# Shaping a minibinder for an ESAT-6-like protein

The target is an ESAT-6-like protein from Actinomycetota.

Target sequence: MNGIRVTPEQLATLSGRLNSGSATIEGELRAMAGALAPLGTDWAGMAQQRFEMLWAEWQKSAEGLHQALTGIAQLLNQASINYAEAERQIAASFGRG

Starting binder: SSKDLDEFLRLVRKLMKGGLSKGEQKKIFKKLMKIVRKIFKKFRKKLKKLFKDLNVSKKKTKEVMGILDKLEKIIIDFLNDIEDIV

In silico complex, binder last:
């Protein structure tokens, strides 16, 4: 109650900032990965196998990050919807005569 | 930031072009690692601020920071492995 007070509009704005920030971070991760991939393919044998193993773990971790950030964004969106509905129901109860 | 990413990409291109001494290559790998650490520090700072503004739980924040730490480690380990080969 004495914490952060958020309007539906402020919550939507913050959710948009999270989505935009997530997209920027994921884009930079992709750019770094794309630049590094040719380094891995220029070696025969053990170095190439080592890179492929590390790259598989990279993809798995990057997907985990995407899912975690998406999940947070979805929770915020649902909270905004629930908050706006509660306000509408309160206003409607006062408006009925 | 885009500036740090641009420098990272430039240095990788310089490595791929060839014609560098072993010493020059090792210097570039060390610069790349410094840039990676700087980029991930900015990622963590940006997401921590957004999560604080959004009142995301400490548990969920730790989860995301852990994933970023793992991603950073993978790139650093990769760069170290290549540096050791050259």

All structures and effects on binding described here are computed predictions, not laboratory measurements.

## Contacts across the binder's three helices

Problem 1. Binder I74 rests against target L54, E57 and W58, while binder L79 grazes target L36. Should I expect I74→M/L79→F to leave binding intact, or change it?

Solution. Change it, for the worse, the prediction says. No reliable pose emerges to explain why. The template, meaning the best design so far, remains the starting binder.

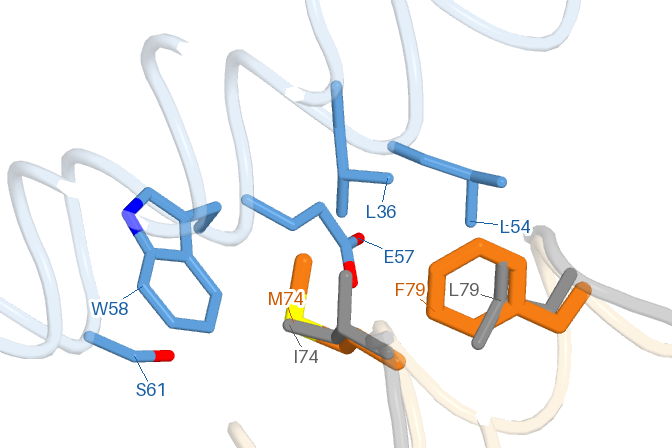
I74→M/L79→F on the template's pose near target L36, L54, E57 and W58, with old side chains gray, new ones orange and target residues blue. These views use one predicted model apiece and draw its polar contacts as dashes; only those that persist from model to model count as bonds in the text.

Problem 2. Binder L5 touches target E28 and A31, binder F43 meets target I25, E28 and L29, and binder I75 meets target M32 and W58. Predict the consequence of L5→K/F43→Y/I75→R for target engagement.

Solution. Probably weaker engagement, with no dependable pose. Putting charges on largely nonpolar contacts may contribute.

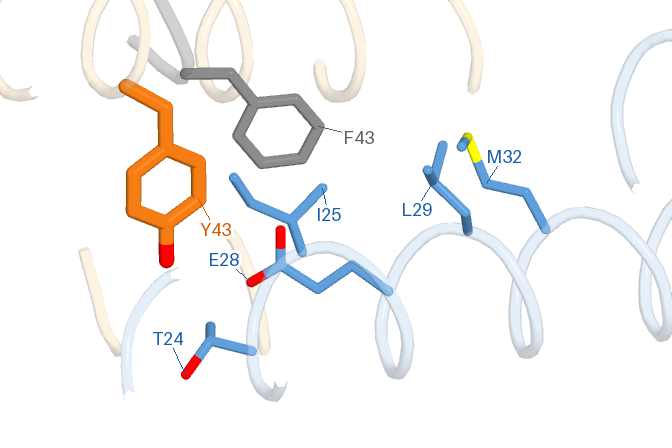
F43→Y beside target I25, E28 and L29.

Problem 3. Binder K46 brushes target G21 and T24, and binder E63 brushes target A68. In which direction does K46→R/E63→S push binding?

Solution. Nowhere; predicted binding stays about level. The pose shifts: R46 meets target L54 and forms a salt bridge with target E57, binder L79 reaches target L69, and S63 has no lasting contact. The template is kept.

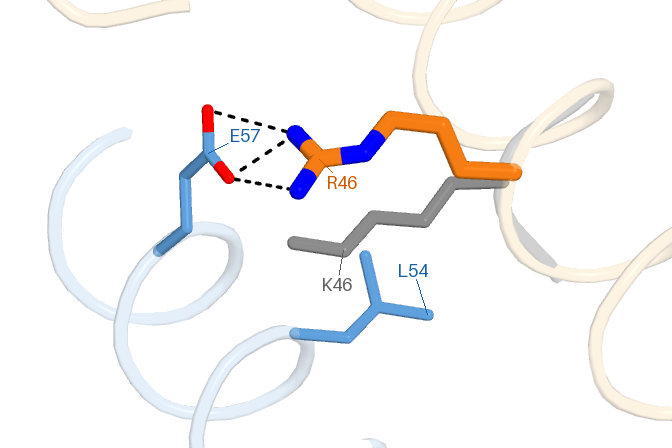
K46→R near target L54 and E57, with the old binder laid onto the new pose.

Problem 4. Binder S1 grazes target E28, and binder L68 lies against target L65. Is the interaction likely to be reinforced by S1→Q/L68→I?

Solution. No, likely undermined. Without a trustworthy pose, the cause stays open.

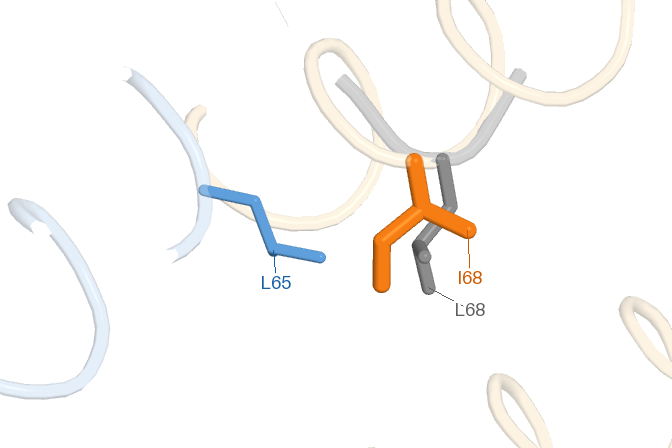
L68→I beside target L65, on the template's pose.

Problem 5. Binder F8 covers target M32 and L36, binder V12 meets target A35, and binder L79 grazes target L36. With F8→K/V12→A/L79→Y, does the binder become less sticky toward the target?

Solution. Yes, it is predicted to be less sticky, and its placement is uncertain. Losing hydrophobic surface from helix 1 is a plausible cause.

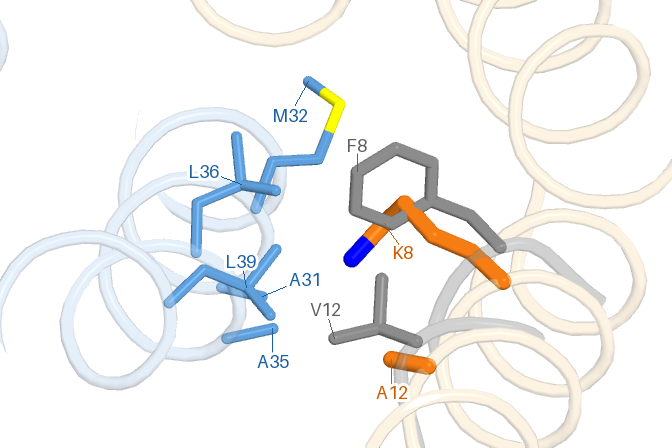
F8→K/V12→A near target M32, A35 and L36, on the template's pose.

Problem 6. Binder V12 and L68 contact target A35 and L65, respectively. What's the likely effect of V12→I/L68→E?

Solution. Likely no real change. The pose is unreliable, however, so this is poor evidence that position 68 tolerates a charge. Neither replacement is kept.

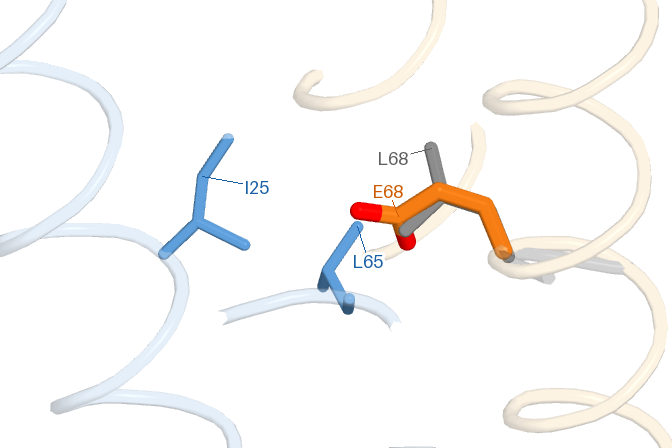
L68→E near target I25 and L65, on the template's pose.

## Around target W58 and F51

Problem 7. Binder M16 touches target L39, binder L47 meets target I25 and L69, and binder I75 meets target M32 and W58. Should I expect M16→A/L47→Y/I75→M to leave binding intact, or change it?

Solution. Change it, with a large predicted gain. In a shifted pose, Y47 keeps leucine's partners, adds target L18 and hydrogen-bonds to target S22. M75 adds target L36, while A16 only skims target L39. Binder V12 gains target L36 and L39, and binder I85 gains target W43.

Tyrosine plausibly suits a nonpolar patch with a serine at its edge, and flexible methionine may fit where branched isoleucine cannot. No replacement can be credited alone, and all three enter the template.

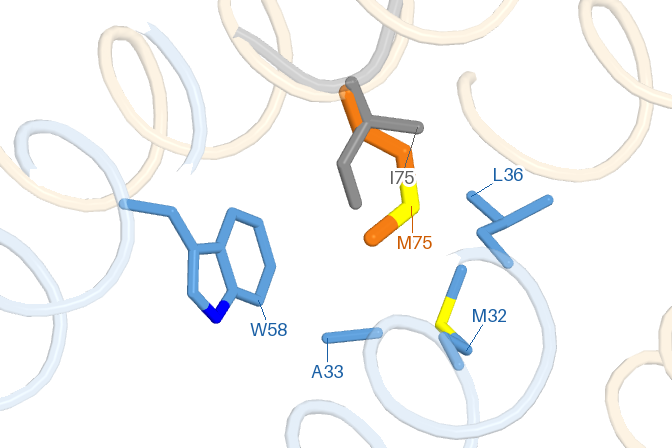
I75→M among target M32, A33, L36 and W58.

Problem 8. Binder F40 contacts target L29 and W58, and binder I74 contacts target E57 and W58. Predict the consequence of F40→W/I74→L for target engagement.

Solution. Probably much weaker engagement. W40 keeps target L29 but loses W58, while L74 keeps both partners. The larger ring may fit poorly, though so small a contact change hardly explains the drop.

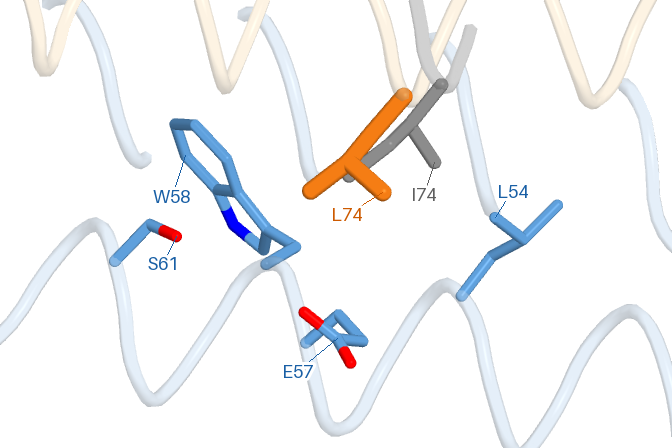
I74→L beside target E57 and W58.

Problem 9. Binder A16 skims target L39, binder K60 lies on target I72 and L75, and binder F78 sits among target L36, F51 and L54. In which direction does A16→I/K60→V/F78→K push binding?

Solution. Downward, as modelled. I16 reaches target P38 and L39, but V60 retains only target I72, and K78 only target L54. Other contacts rearrange too. Trading a ring for a charge in a nonpolar patch may outweigh the gains.

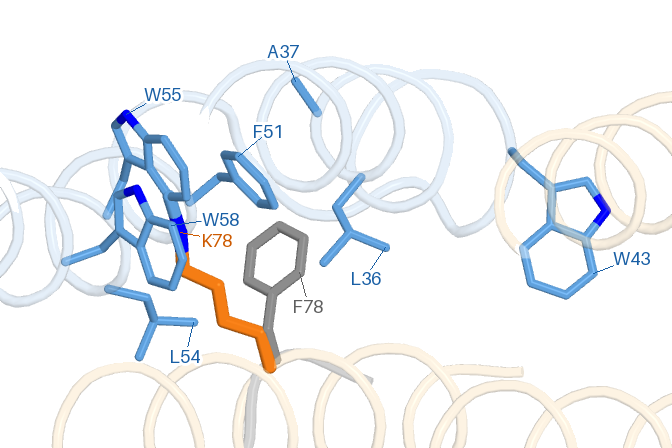
F78→K near target L36, F51 and L54.

Problem 10. Binder F78, on helix 3, sets its ring against target L36, F51 and L54. Is the interaction likely to be reinforced by F78→Q alone?

Solution. No, likely undermined severely. Q78 keeps target F51 and L54 but loses L36, and new contacts from binder I82 and I85 to target G40 and A44 do not compensate. This single replacement suggests that the site needs a large hydrophobic side chain, consistent with the lysine design.

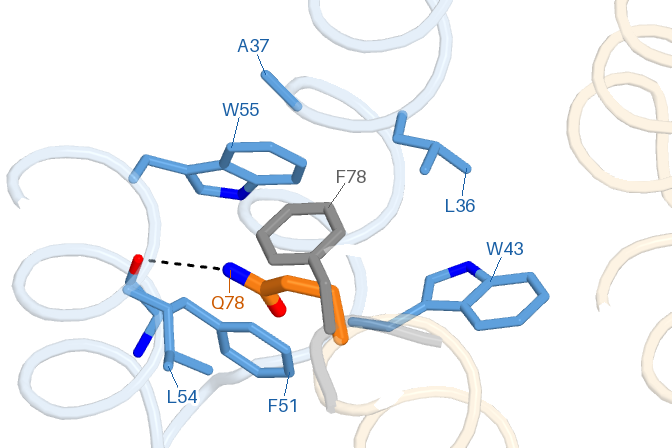
F78→Q near target L36, F51 and L54.

Problem 11. Binder I39 touches target M32, binder L71 nestles against target W58, S61 and A62, and binder D81 forms a salt bridge with target R50. With I39→Y/L71→H/D81→E, does the binder become less sticky?

Solution. Yes, far less sticky in the prediction, with no reliable pose. More polar rings may disrupt close aliphatic packing, but the three effects cannot be separated.

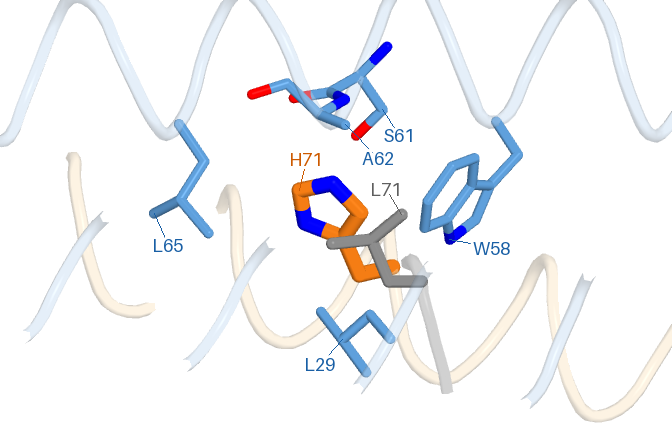
L71→H beside target W58, S61 and A62.

## Along the target's first helix and the interface ends

Problem 12. Binder L5, early in helix 1, touches target E28 and M32. What's the likely effect of L5→F?

Solution. Likely a gain in binding. F5 keeps both partners and adds target A31, perhaps because its ring covers more of the helix. Binder M75 gains target A33 and W55, and binder L71 gains a backbone hydrogen bond to target W58, although a few other contacts lapse. F5 joins the template.

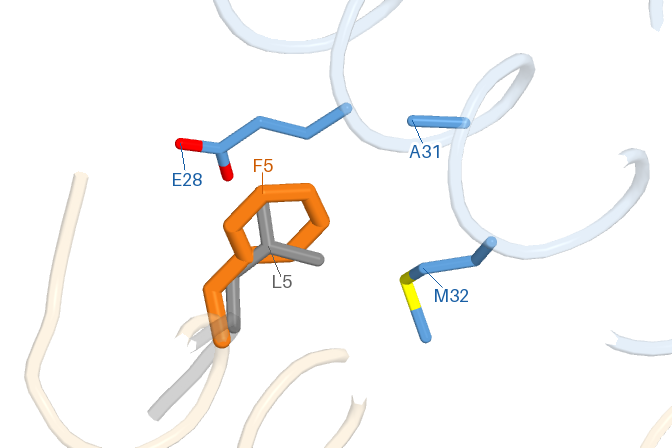
L5→F against target E28, A31 and M32.

Problem 13. Binder V12 meets target A35 and L39, and binder I67 meets target L65. Binder Y47 contacts target L18, I25 and L69 and hydrogen-bonds to target S22. Should I expect V12→L/Y47→L/I67→K to leave binding intact, or change it?

Solution. Change it, with a large predicted loss and no dependable pose. This fits a role for the tyrosine, but added bulk at 12 or charge at 67 could also be responsible.

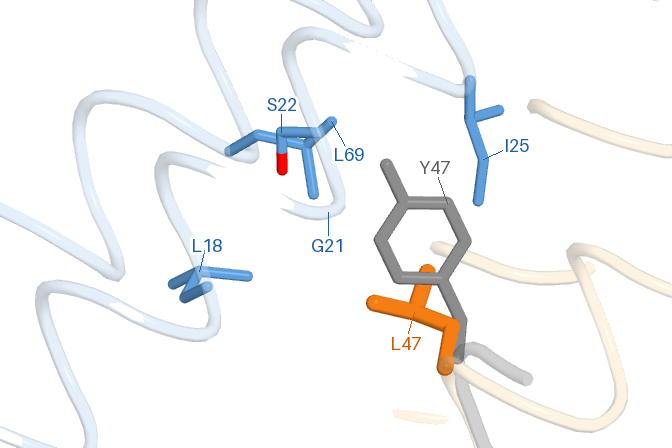
Y47→L near target L18, S22, I25 and L69, on the template's pose.

Problem 14. Binder Q25 makes no lasting target contact, while binder V56, in a loop, leans on target I72. Predict the consequence of Q25→K/V56→K for target engagement.

Solution. Probably weaker engagement. K25 still lacks a steady partner, and K56 only brushes target I72. Contacts from binder L54 to target L18 and binder K60 to target L75 disappear, as does binder L71's hydrogen bond. Losing the loop's hydrophobic contact is the likelier cause.

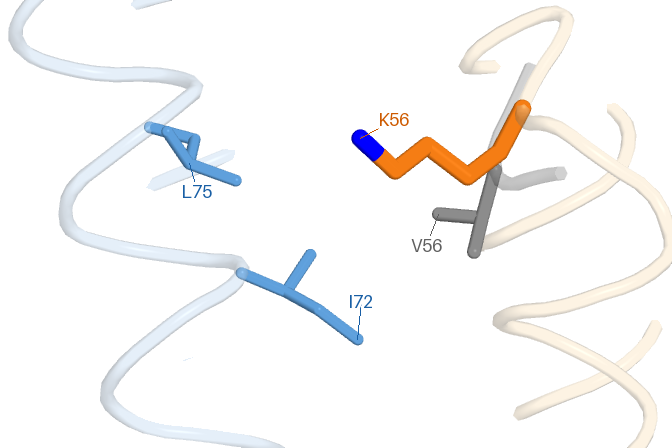
V56→K near target I72 and L75.

Problem 15. Binder F43, on helix 2, covers target I25 and L29. In which direction does F43→S push binding?

Solution. Downward, by prediction. S43 scarcely reaches target I25, although binder Y47 now also rests on target S22. Serine is probably too small and polar to cover this patch.

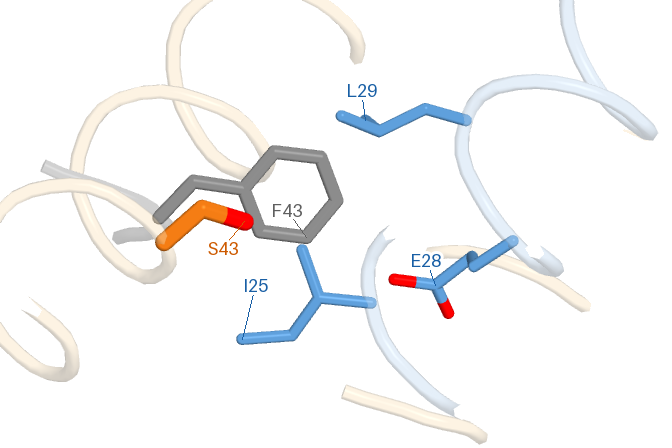
F43→S beside target I25, E28 and L29.

Problem 16. Binder K46 grazes target I25, and binder I85, near the end of helix 3, touches target F51. Is the interaction likely to be reinforced by K46→F/I85→L?

Solution. Yes, likely reinforced. F46 lies over target G21 and I25, while L85 keeps target F51. Binder L50 gains target L14, and binder L54 loses target L18. Glycine leaves room for a ring, which may explain the gain, though F46 is not tested alone. Both replacements join the template.

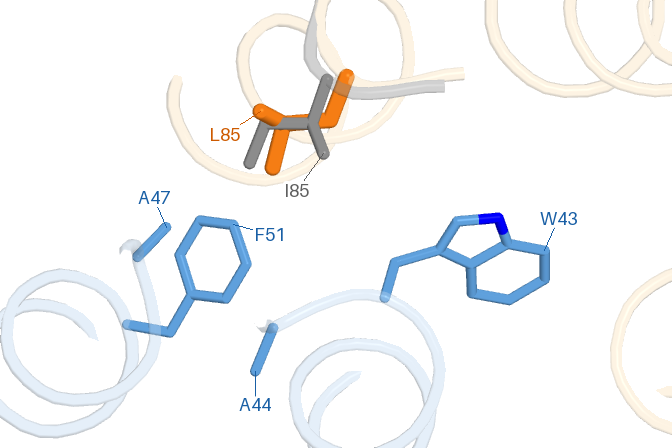
I85→L near target W43, A47 and F51.

Problem 17. Binder F5 covers target E28, A31 and M32, binder Y47 engages target L18, S22, I25 and L69, and binder L71 meets target W58, S61 and A62. With F5→Y/Y47→K/L71→K, does the binder become less sticky?

Solution. Yes, it is computed to be much less sticky, with no credible pose. Burying two lysines at largely nonpolar sites is a plausible cause.

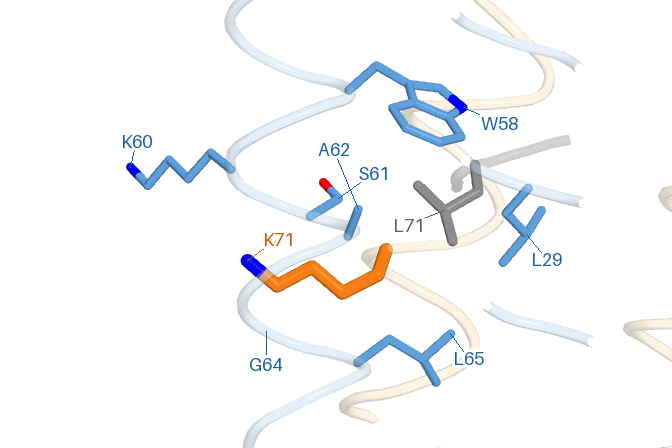
L71→K near target W58, S61 and A62, on the template's pose.

## The whole interface

The best design is number 16, carrying L5→F/M16→A/K46→F/L47→Y/I75→M/I85→L. It is predicted to bind far better than the starting binder, with a confidently modelled interface.

Final binder: SSKDFDEFLRLVRKLAKGGLSKGEQKKIFKKLMKIVRKIFKKFRKFYKKLFKDLNVSKKKTKEVMGILDKLEKIMIDFLNDIEDLV

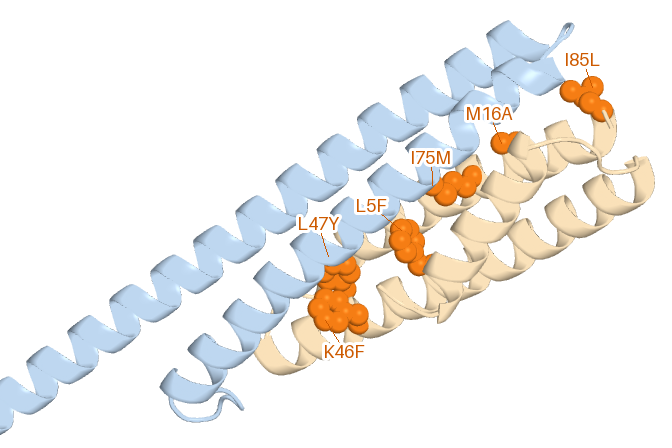
The final complex, with the target pale blue, the binder pale orange and side chains that differ from the start as orange spheres.

The predictions favor a broad hydrophobic face across all three binder helices. Single replacements give the clearest support for phenylalanine at binder position 5 (over target A31 and M32), 43 (over target I25 and L29) and 78 (against target L36 and F51).

Combined replacements suggest tyrosine at binder position 47 to hydrogen-bond with target S22, a ring at 46 over target G21, and flexible methionine at 75 near target M32 and W58. They also favor retaining binder F8, F40, V56, L71 and I74. Charges fit where they have partners, as binder K70 and D81 do in target E57 and R50.

The predictions argue against small or polar side chains at the aromatic sites and, less directly, against lysine or arginine at binder positions 8, 47, 56, 71 and 75. Even conservative replacements near target W58 call for caution, since fit appears to matter alongside hydrophobicity.